# Shaping a nanobody against a YkuS family protein

Our target is a small YkuS family protein from Desulfotomaculum copahuensis. The site combines nonpolar strand residues, a short helix and loops carrying polar and acidic groups.

Target sequence: MTMKKIAVEDGLAAVRDLLLENGYQVTGPAGAGTADAIVVTGLDNNMMNRQDIASRAVVIEASGKTPREVLSRIQEIS

Starting nanobody: DVQLQASGGGSVQAGGSLRLSCVASQNLDNFFELGWYRQVPGSQRERVALIVGGVTLYAGSVEGRFTISRDNAKNSIYLQMNNLKPEDSAVYYCRAKSSPSYWGQGTQVTVSS

Folding the sequences together gives this model.
Amino acid sequence: MTMKKIAVEDGLAAVRDLLLENGYQVTGPAGAGTADAIVVTGLDNNMMNRQDIASRAVVIEASGKTPREVLSRIQEIS
Amino acid sequence: DVQLQASGGGSVQAGGSLRLSCVASQNLDNFFELGWYRQVPGSQRERVALIVGGVTLYAGSVEGRFTISRDNAKNSIYLQMNNLKPEDSAVYYCRAKSSPSYWGQGTQVTVSS
Repeated sequence: MTMKKIAVEDGLAAVRDLLLENGYQVTGPAGAGTADAIVVTGLDNNMMNRQDIASRAVVIEASGKTPREVLSRIQEIS
Repeated sequence: DVQLQASGGGSVQAGGSLRLSCVASQNLDNFFELGWYRQVPGSQRERVALIVGGVTLYAGSVEGRFTISRDNAKNSIYLQMNNLKPEDSAVYYCRAKSSPSYWGQGTQVTVSS
């Protein structure tokens, strides 16, 4: 499987730009439901990831990470 | 310009169920996060259940008891709350996050022993 489409939360322009430079398609909120990964901030460690009904996107918490670290995570799971 | 209207709160006995609803004035696909938060007086709002780009996430304290869902045709998000406990008593707020975030007005949930 090839990870192609990444949804990136507003305000993470450096992440978005780096992903675009590395050949990923980047979308805003309207495309998030069909994205392969979703990059967001503000999730805490106590939120449990429940993969209910047809969810196939990987959620990546960007807080505390550099754009390069976010890119590396996406490449690791591609 | 985005309005969220929360409803469905009320009083129930412990072990009971409630279903909260929140109607948005815009398409739900405009938002990266849709969710329910709750707050008791004197505390910060805490995350309860979120939909982030189609992925559902829950606080550990409600996992297995609460279910978040959405109906895009009605611009609505829901929180089904089962097996309610007194510690679930709070004002529940829906949220639609973009830039900026939008919040509903809150709906009170009270669970009696």

Every structure and binding outcome we discuss is computed, and none is measured. Numbering is sequential along each chain, without an antibody scheme.

Initially, the binder's Phe32, in CDR1, lies against target Ala7, Val8, Glu9, Gly28, Pro29 and Ile38. CDR2 covers target Val40, Leu43, Met47 and Val59. In CDR3, Lys97 forms a salt bridge with target Glu9 and a hydrogen bond to the target's Thr41 backbone.

Each design places replacements in the best binder so far, which we call the parent.

## Gly54 to Ala, Val55 to Ile, Lys97 to Gly

With these replacements, the binder is predicted to grip the target less well. Positions 54 and 55 grow, the latter beside target Ala57 and Val59, while glycine cannot make Lys97's salt bridge. No reliable pose emerges, so the cause stays uncertain.

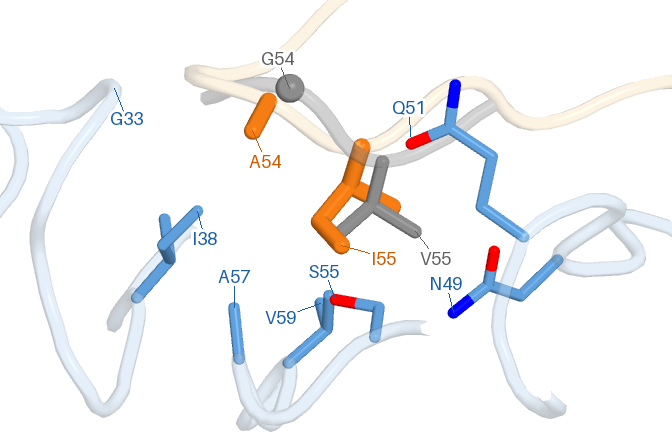
Val55 to Ile and Gly54 to Ala with target Ser55, Ala57 and Val59; old side chains are gray, new ones orange and target residues blue. Here and below, any dashes link polar atoms that lie close in one sampled model; the text follows the consensus of the predictions, so the two can differ.

## Gly53 to Ala, Val55 to Asn, Lys97 to Gly

In this design, the modelled interaction is greatly weakened. Its placement is uncertain, but losing the lysine again and putting a polar amide at a nonpolar contact could both hurt.

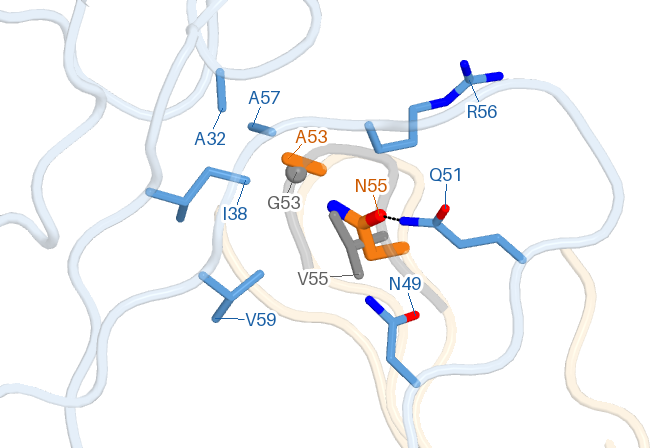
Val55 to Asn and Gly53 to Ala with target Ala32, Ile38 and Val59.

## Gly54 to Glu, Leu57 to Ala, Tyr58 to Asp, Ser99 to Tyr

We make these replacements together, and the predicted outcome is a decline. Alanine probably cannot match Leu57's reach to target Leu43 and Met47, though we have no dependable pose to check. The other positions only graze the target in the parent.

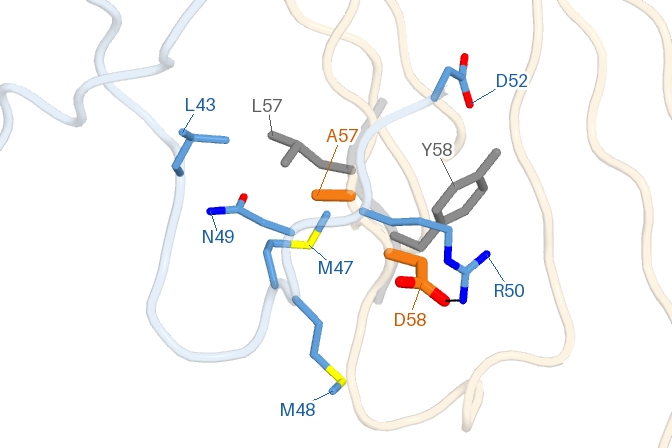
Leu57 to Ala and Tyr58 to Asp with target Leu43, Met47 and Arg50.

## Phe31 to Ser, Leu57 to Phe, Tyr58 to Ser, Ala59 to Trp

The computed affinity trails the parent's by far. New rings at 57 and 59 might crowd target Met47, but without a settled pose that is conjecture.

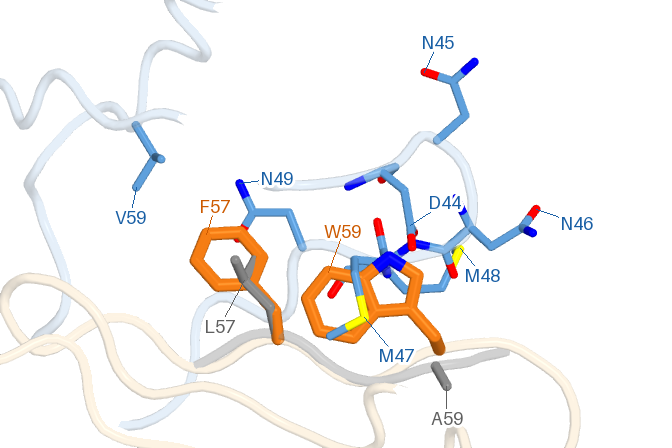
Leu57 to Phe and Ala59 to Trp, laid onto the parent's pose, with target Asn46 and Met47.

## Leu50 to Phe, Val52 to Leu, Tyr58 to Ser

This design is predicted to be a worse binder. It enlarges the side chains that meet target Met47 and Val40, perhaps spoiling their fit, and its position on the target is unresolved.

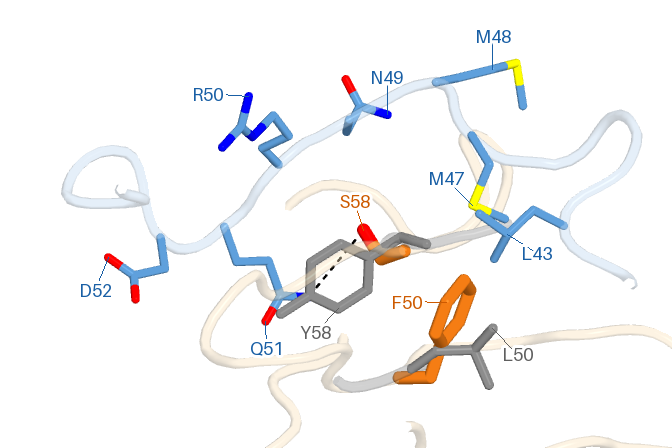
Tyr58 to Ser and Leu50 to Phe with target Leu43, Met47 and Arg50.

## Tyr58 to Val, Ala59 to Leu, Lys97 to Asp

Consider this combination, which sharply worsens predicted binding. Aspartate would face target Glu9 with a like charge. Repulsion is plausible, although no trustworthy pose confirms it.

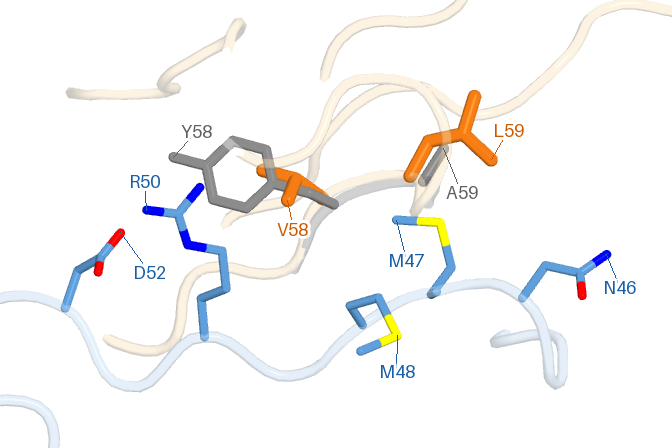
Tyr58 to Val and Ala59 to Leu, laid onto the parent's pose, with target Asn46, Met47 and Arg50.

## Phe32 to Arg, Leu50 to Thr, Thr56 to Val, Leu57 to Ala

With these replacements, the modelled grip is much worse, and no clear pose appears. Arginine brings charge to a largely nonpolar patch, both leucines shrink, and valine lacks the hydroxyl available for Thr56's hydrogen bond to target Asp52. Any could contribute.

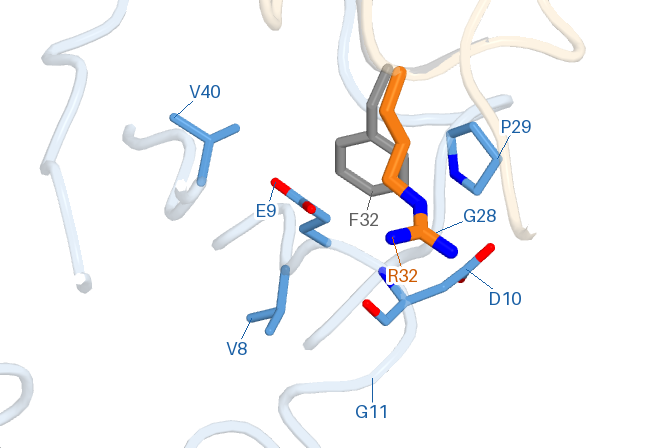
Phe32 to Arg, laid onto the parent's pose, with target Val8, Glu9 and Pro29.

## Leu50 to Ile, Gly53 to Tyr, Thr56 to Val, Tyr58 to Phe

Here the predicted interaction is severely weakened. Tyrosine may be too large where Gly53 skims target Ala32 and Ile38, but the uncertain placement prevents assigning blame.

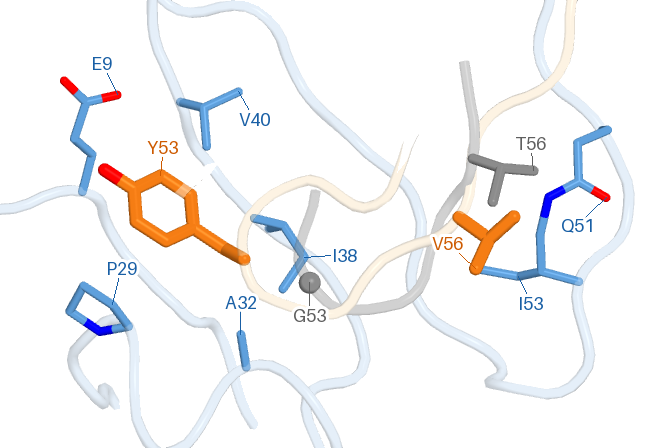
Gly53 to Tyr and Thr56 to Val with target Ala32, Ile38 and Gln51.

## Phe32 to Met, Val52 to Ile, Gly54 to His, Tyr58 to Arg

The computed outcome of these replacements is a large improvement. Flexible Met32 retains most of phenylalanine's contacts, and Ile52 shifts from target Val40 to Ile38 and Leu43. Positions 54 and 58, formerly marginal, now engage: His54 hydrogen-bonds to the backbone of target Ala32 and Gly33, while Arg58 pairs backbones with target Asn49 and rests against Gln51.

The binder's Thr56 also pairs backbones with target Gln51, and Leu50 switches from target Met47 to Met48. This suggests CDR2 settles along the target like an added strand. We cannot credit any single replacement, and all pass into the new parent.

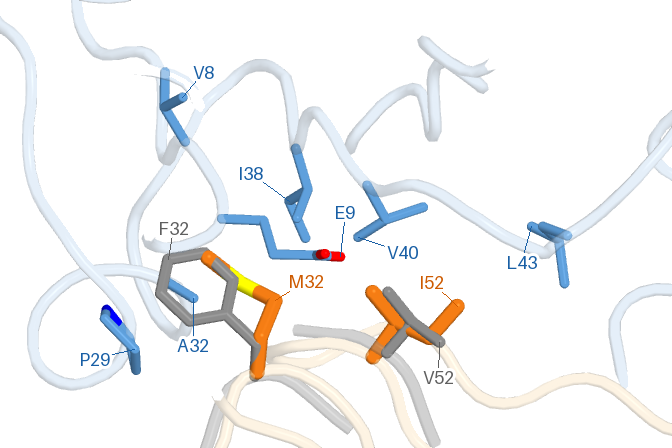
Phe32 to Met and Val52 to Ile with target Val8, Pro29, Ile38, Val40 and Leu43.

## Leu50 to Ala

The predicted affinity falls far below the parent's. Alanine loses leucine's contact with target Met48, and the binder's Thr56 loses its backbone pairing with target Gln51. Other contacts form without compensating, so leucine probably helps hold CDR2 in register.

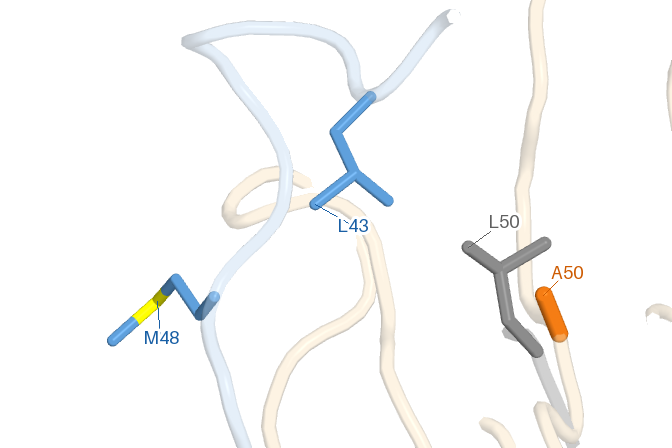
Leu50 to Ala with target Leu43 and Met48.

## Glu33 to Gln

This design is a better binder than the parent, as modelled. Glutamate in this CDR1 position makes no lasting contact. Glutamine hydrogen-bonds to target Glu9 and the Thr41 backbone, and lies against Val40. A neutral amide of similar size can donate hydrogen bonds and presumably avoids repelling Glu9. We carry it forward.

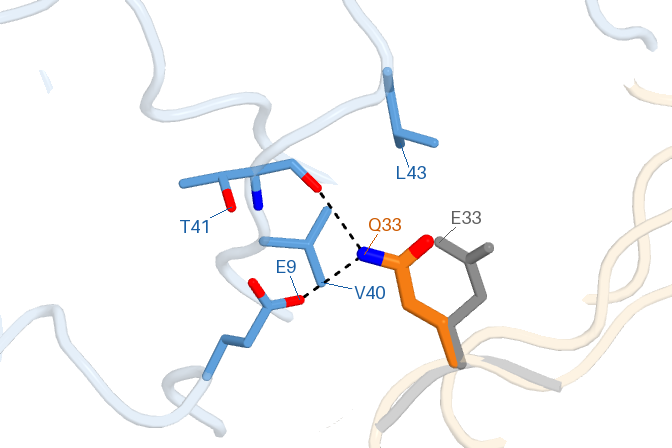
Glu33 to Gln with target Glu9, Val40 and Thr41.

## Asp29 to Glu, Gly53 to Leu, Ser98 to Thr

Consider these replacements, which worsen predicted binding. Leu53 gains packing against target Pro29, Ala32 and Ile38. However, position 29 loses its backbone bond to target Ala30, and Gln33 lets go of target Glu9 and Val40. The added packing seems not to cover those losses.

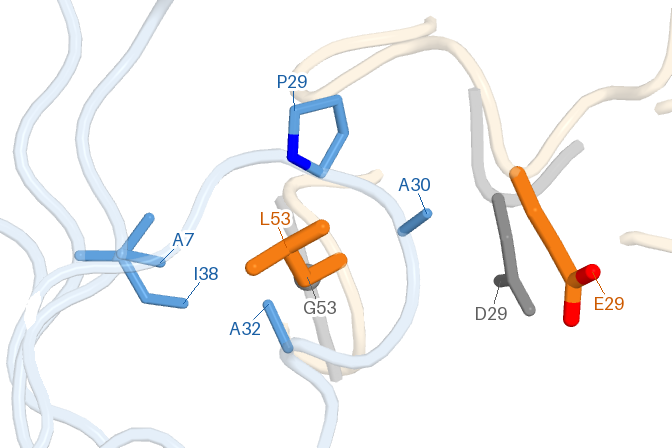
Gly53 to Leu and Asp29 to Glu with target Pro29, Ala30, Ala32 and Ile38.

## Phe31 to Tyr, His54 to Leu, Thr56 to Lys

With these replacements, the binder is expected to grip better. Position 31 still just brushes target Pro29. Leu54 stays against target Gly33 without histidine's hydrogen bond, and Lys56 keeps the backbone pairing with target Gln51. The contacts do not explain the gain, but this becomes the parent.

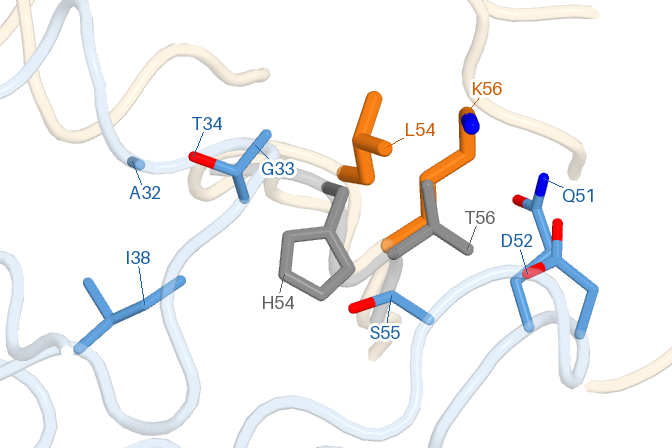
Thr56 to Lys and His54 to Leu with target Gly33, Gln51 and Asp52.

## Arg58 to Tyr

In this design, the computed interaction is weakened. Tyrosine keeps arginine's contacts with target Asn49 and Gln51. Elsewhere, Leu50 slips from target Met48 back to Met47, while framework Arg47 leaves target Leu43 and Asn46 and gains a salt bridge to Asp44. Arginine at 58 may therefore help by favoring the surrounding arrangement.

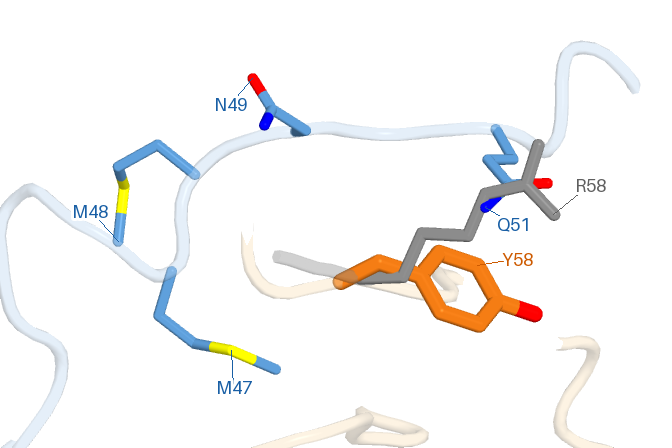
Arg58 to Tyr with target Met48, Asn49 and Gln51.

## Gln33 to Ile, Gly53 to Ala, Leu54 to Gly, Arg58 to Tyr

We combine these, and the predicted outcome is a steep decline. Ile33 still meets target Val40 but cannot make glutamine's hydrogen bonds. Although Ala53 touches target Ala32, Gly54 loses contact, Tyr58 lacks the pairing with target Asn49, and Leu50 leaves target Met48. Both CDR1 and CDR2 appear to loosen.

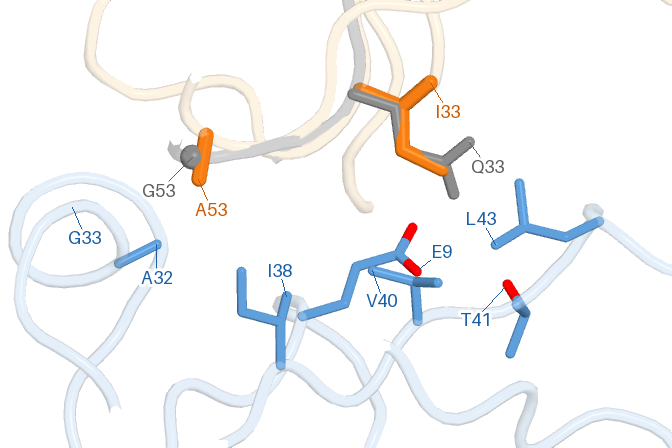
Gln33 to Ile and Gly53 to Ala with target Glu9, Ala32, Val40 and Thr41.

## Asp29 to Tyr, Leu50 to Ile, Lys56 to Gln

The modelled affinity lies well short of the parent's, by a large margin. Tyr29 preserves the backbone bond to target Ala30. But Ile50 meets target Met47 instead of Met48, Gln56 loses the pairing with target Gln51, and Gln33 releases target Glu9. Isoleucine's different branching might disturb CDR2, though this design does not isolate it.

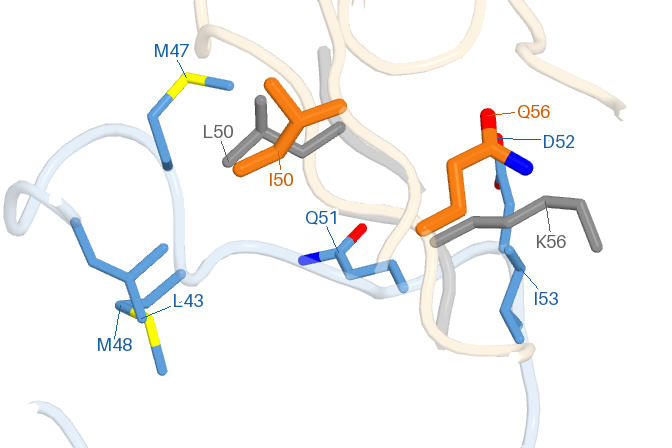
Lys56 to Gln and Leu50 to Ile with target Met47, Met48 and Gln51.

## The resulting binder

The best design overall carries Tyr31, Met32, Gln33, Ile52, Leu54, Lys56 and Arg58. It has a confidently modelled interface and is predicted to bind far better than the start.

Final sequence: DVQLQASGGGSVQAGGSLRLSCVASQNLDNYMQLGWYRQVPGSQRERVALIIGLVKLRAGSVEGRFTISRDNAKNSIYLQMNNLKPEDSAVYYCRAKSSPSYWGQGTQVTVSS

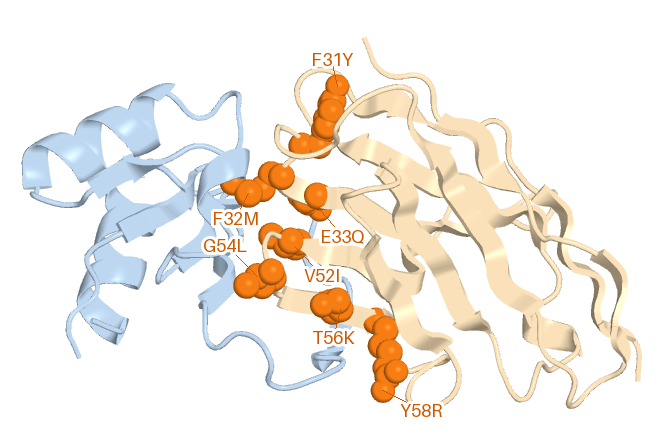
The whole final complex, with the target pale blue, the binder pale orange and side chains that differ from the start as orange spheres.

## What this target wants

The predictions favor nonpolar side chains at binder positions 32 and 52, covering the patch around target Ile38. Beside target Glu9, they favor neutral, hydrogen-bonding Gln33 and positive Lys97, although the lysine is never replaced alone.

Along the target's Met48 to Gln51 stretch, they favor Leu50 against Met48, supported by nonpolar Val55 and Leu57, with backbone pairing from positions 56 and 58. Single replacements give the clearest evidence: leucine over alanine at 50, glutamine over glutamate at 33, and arginine over tyrosine at 58.

They argue against acids facing target Glu9, against shortening Leu50, and against gaining a local contact at the expense of those hydrogen bonds. Keeping Gly53 also looks prudent, though its larger substitutes always come with other replacements.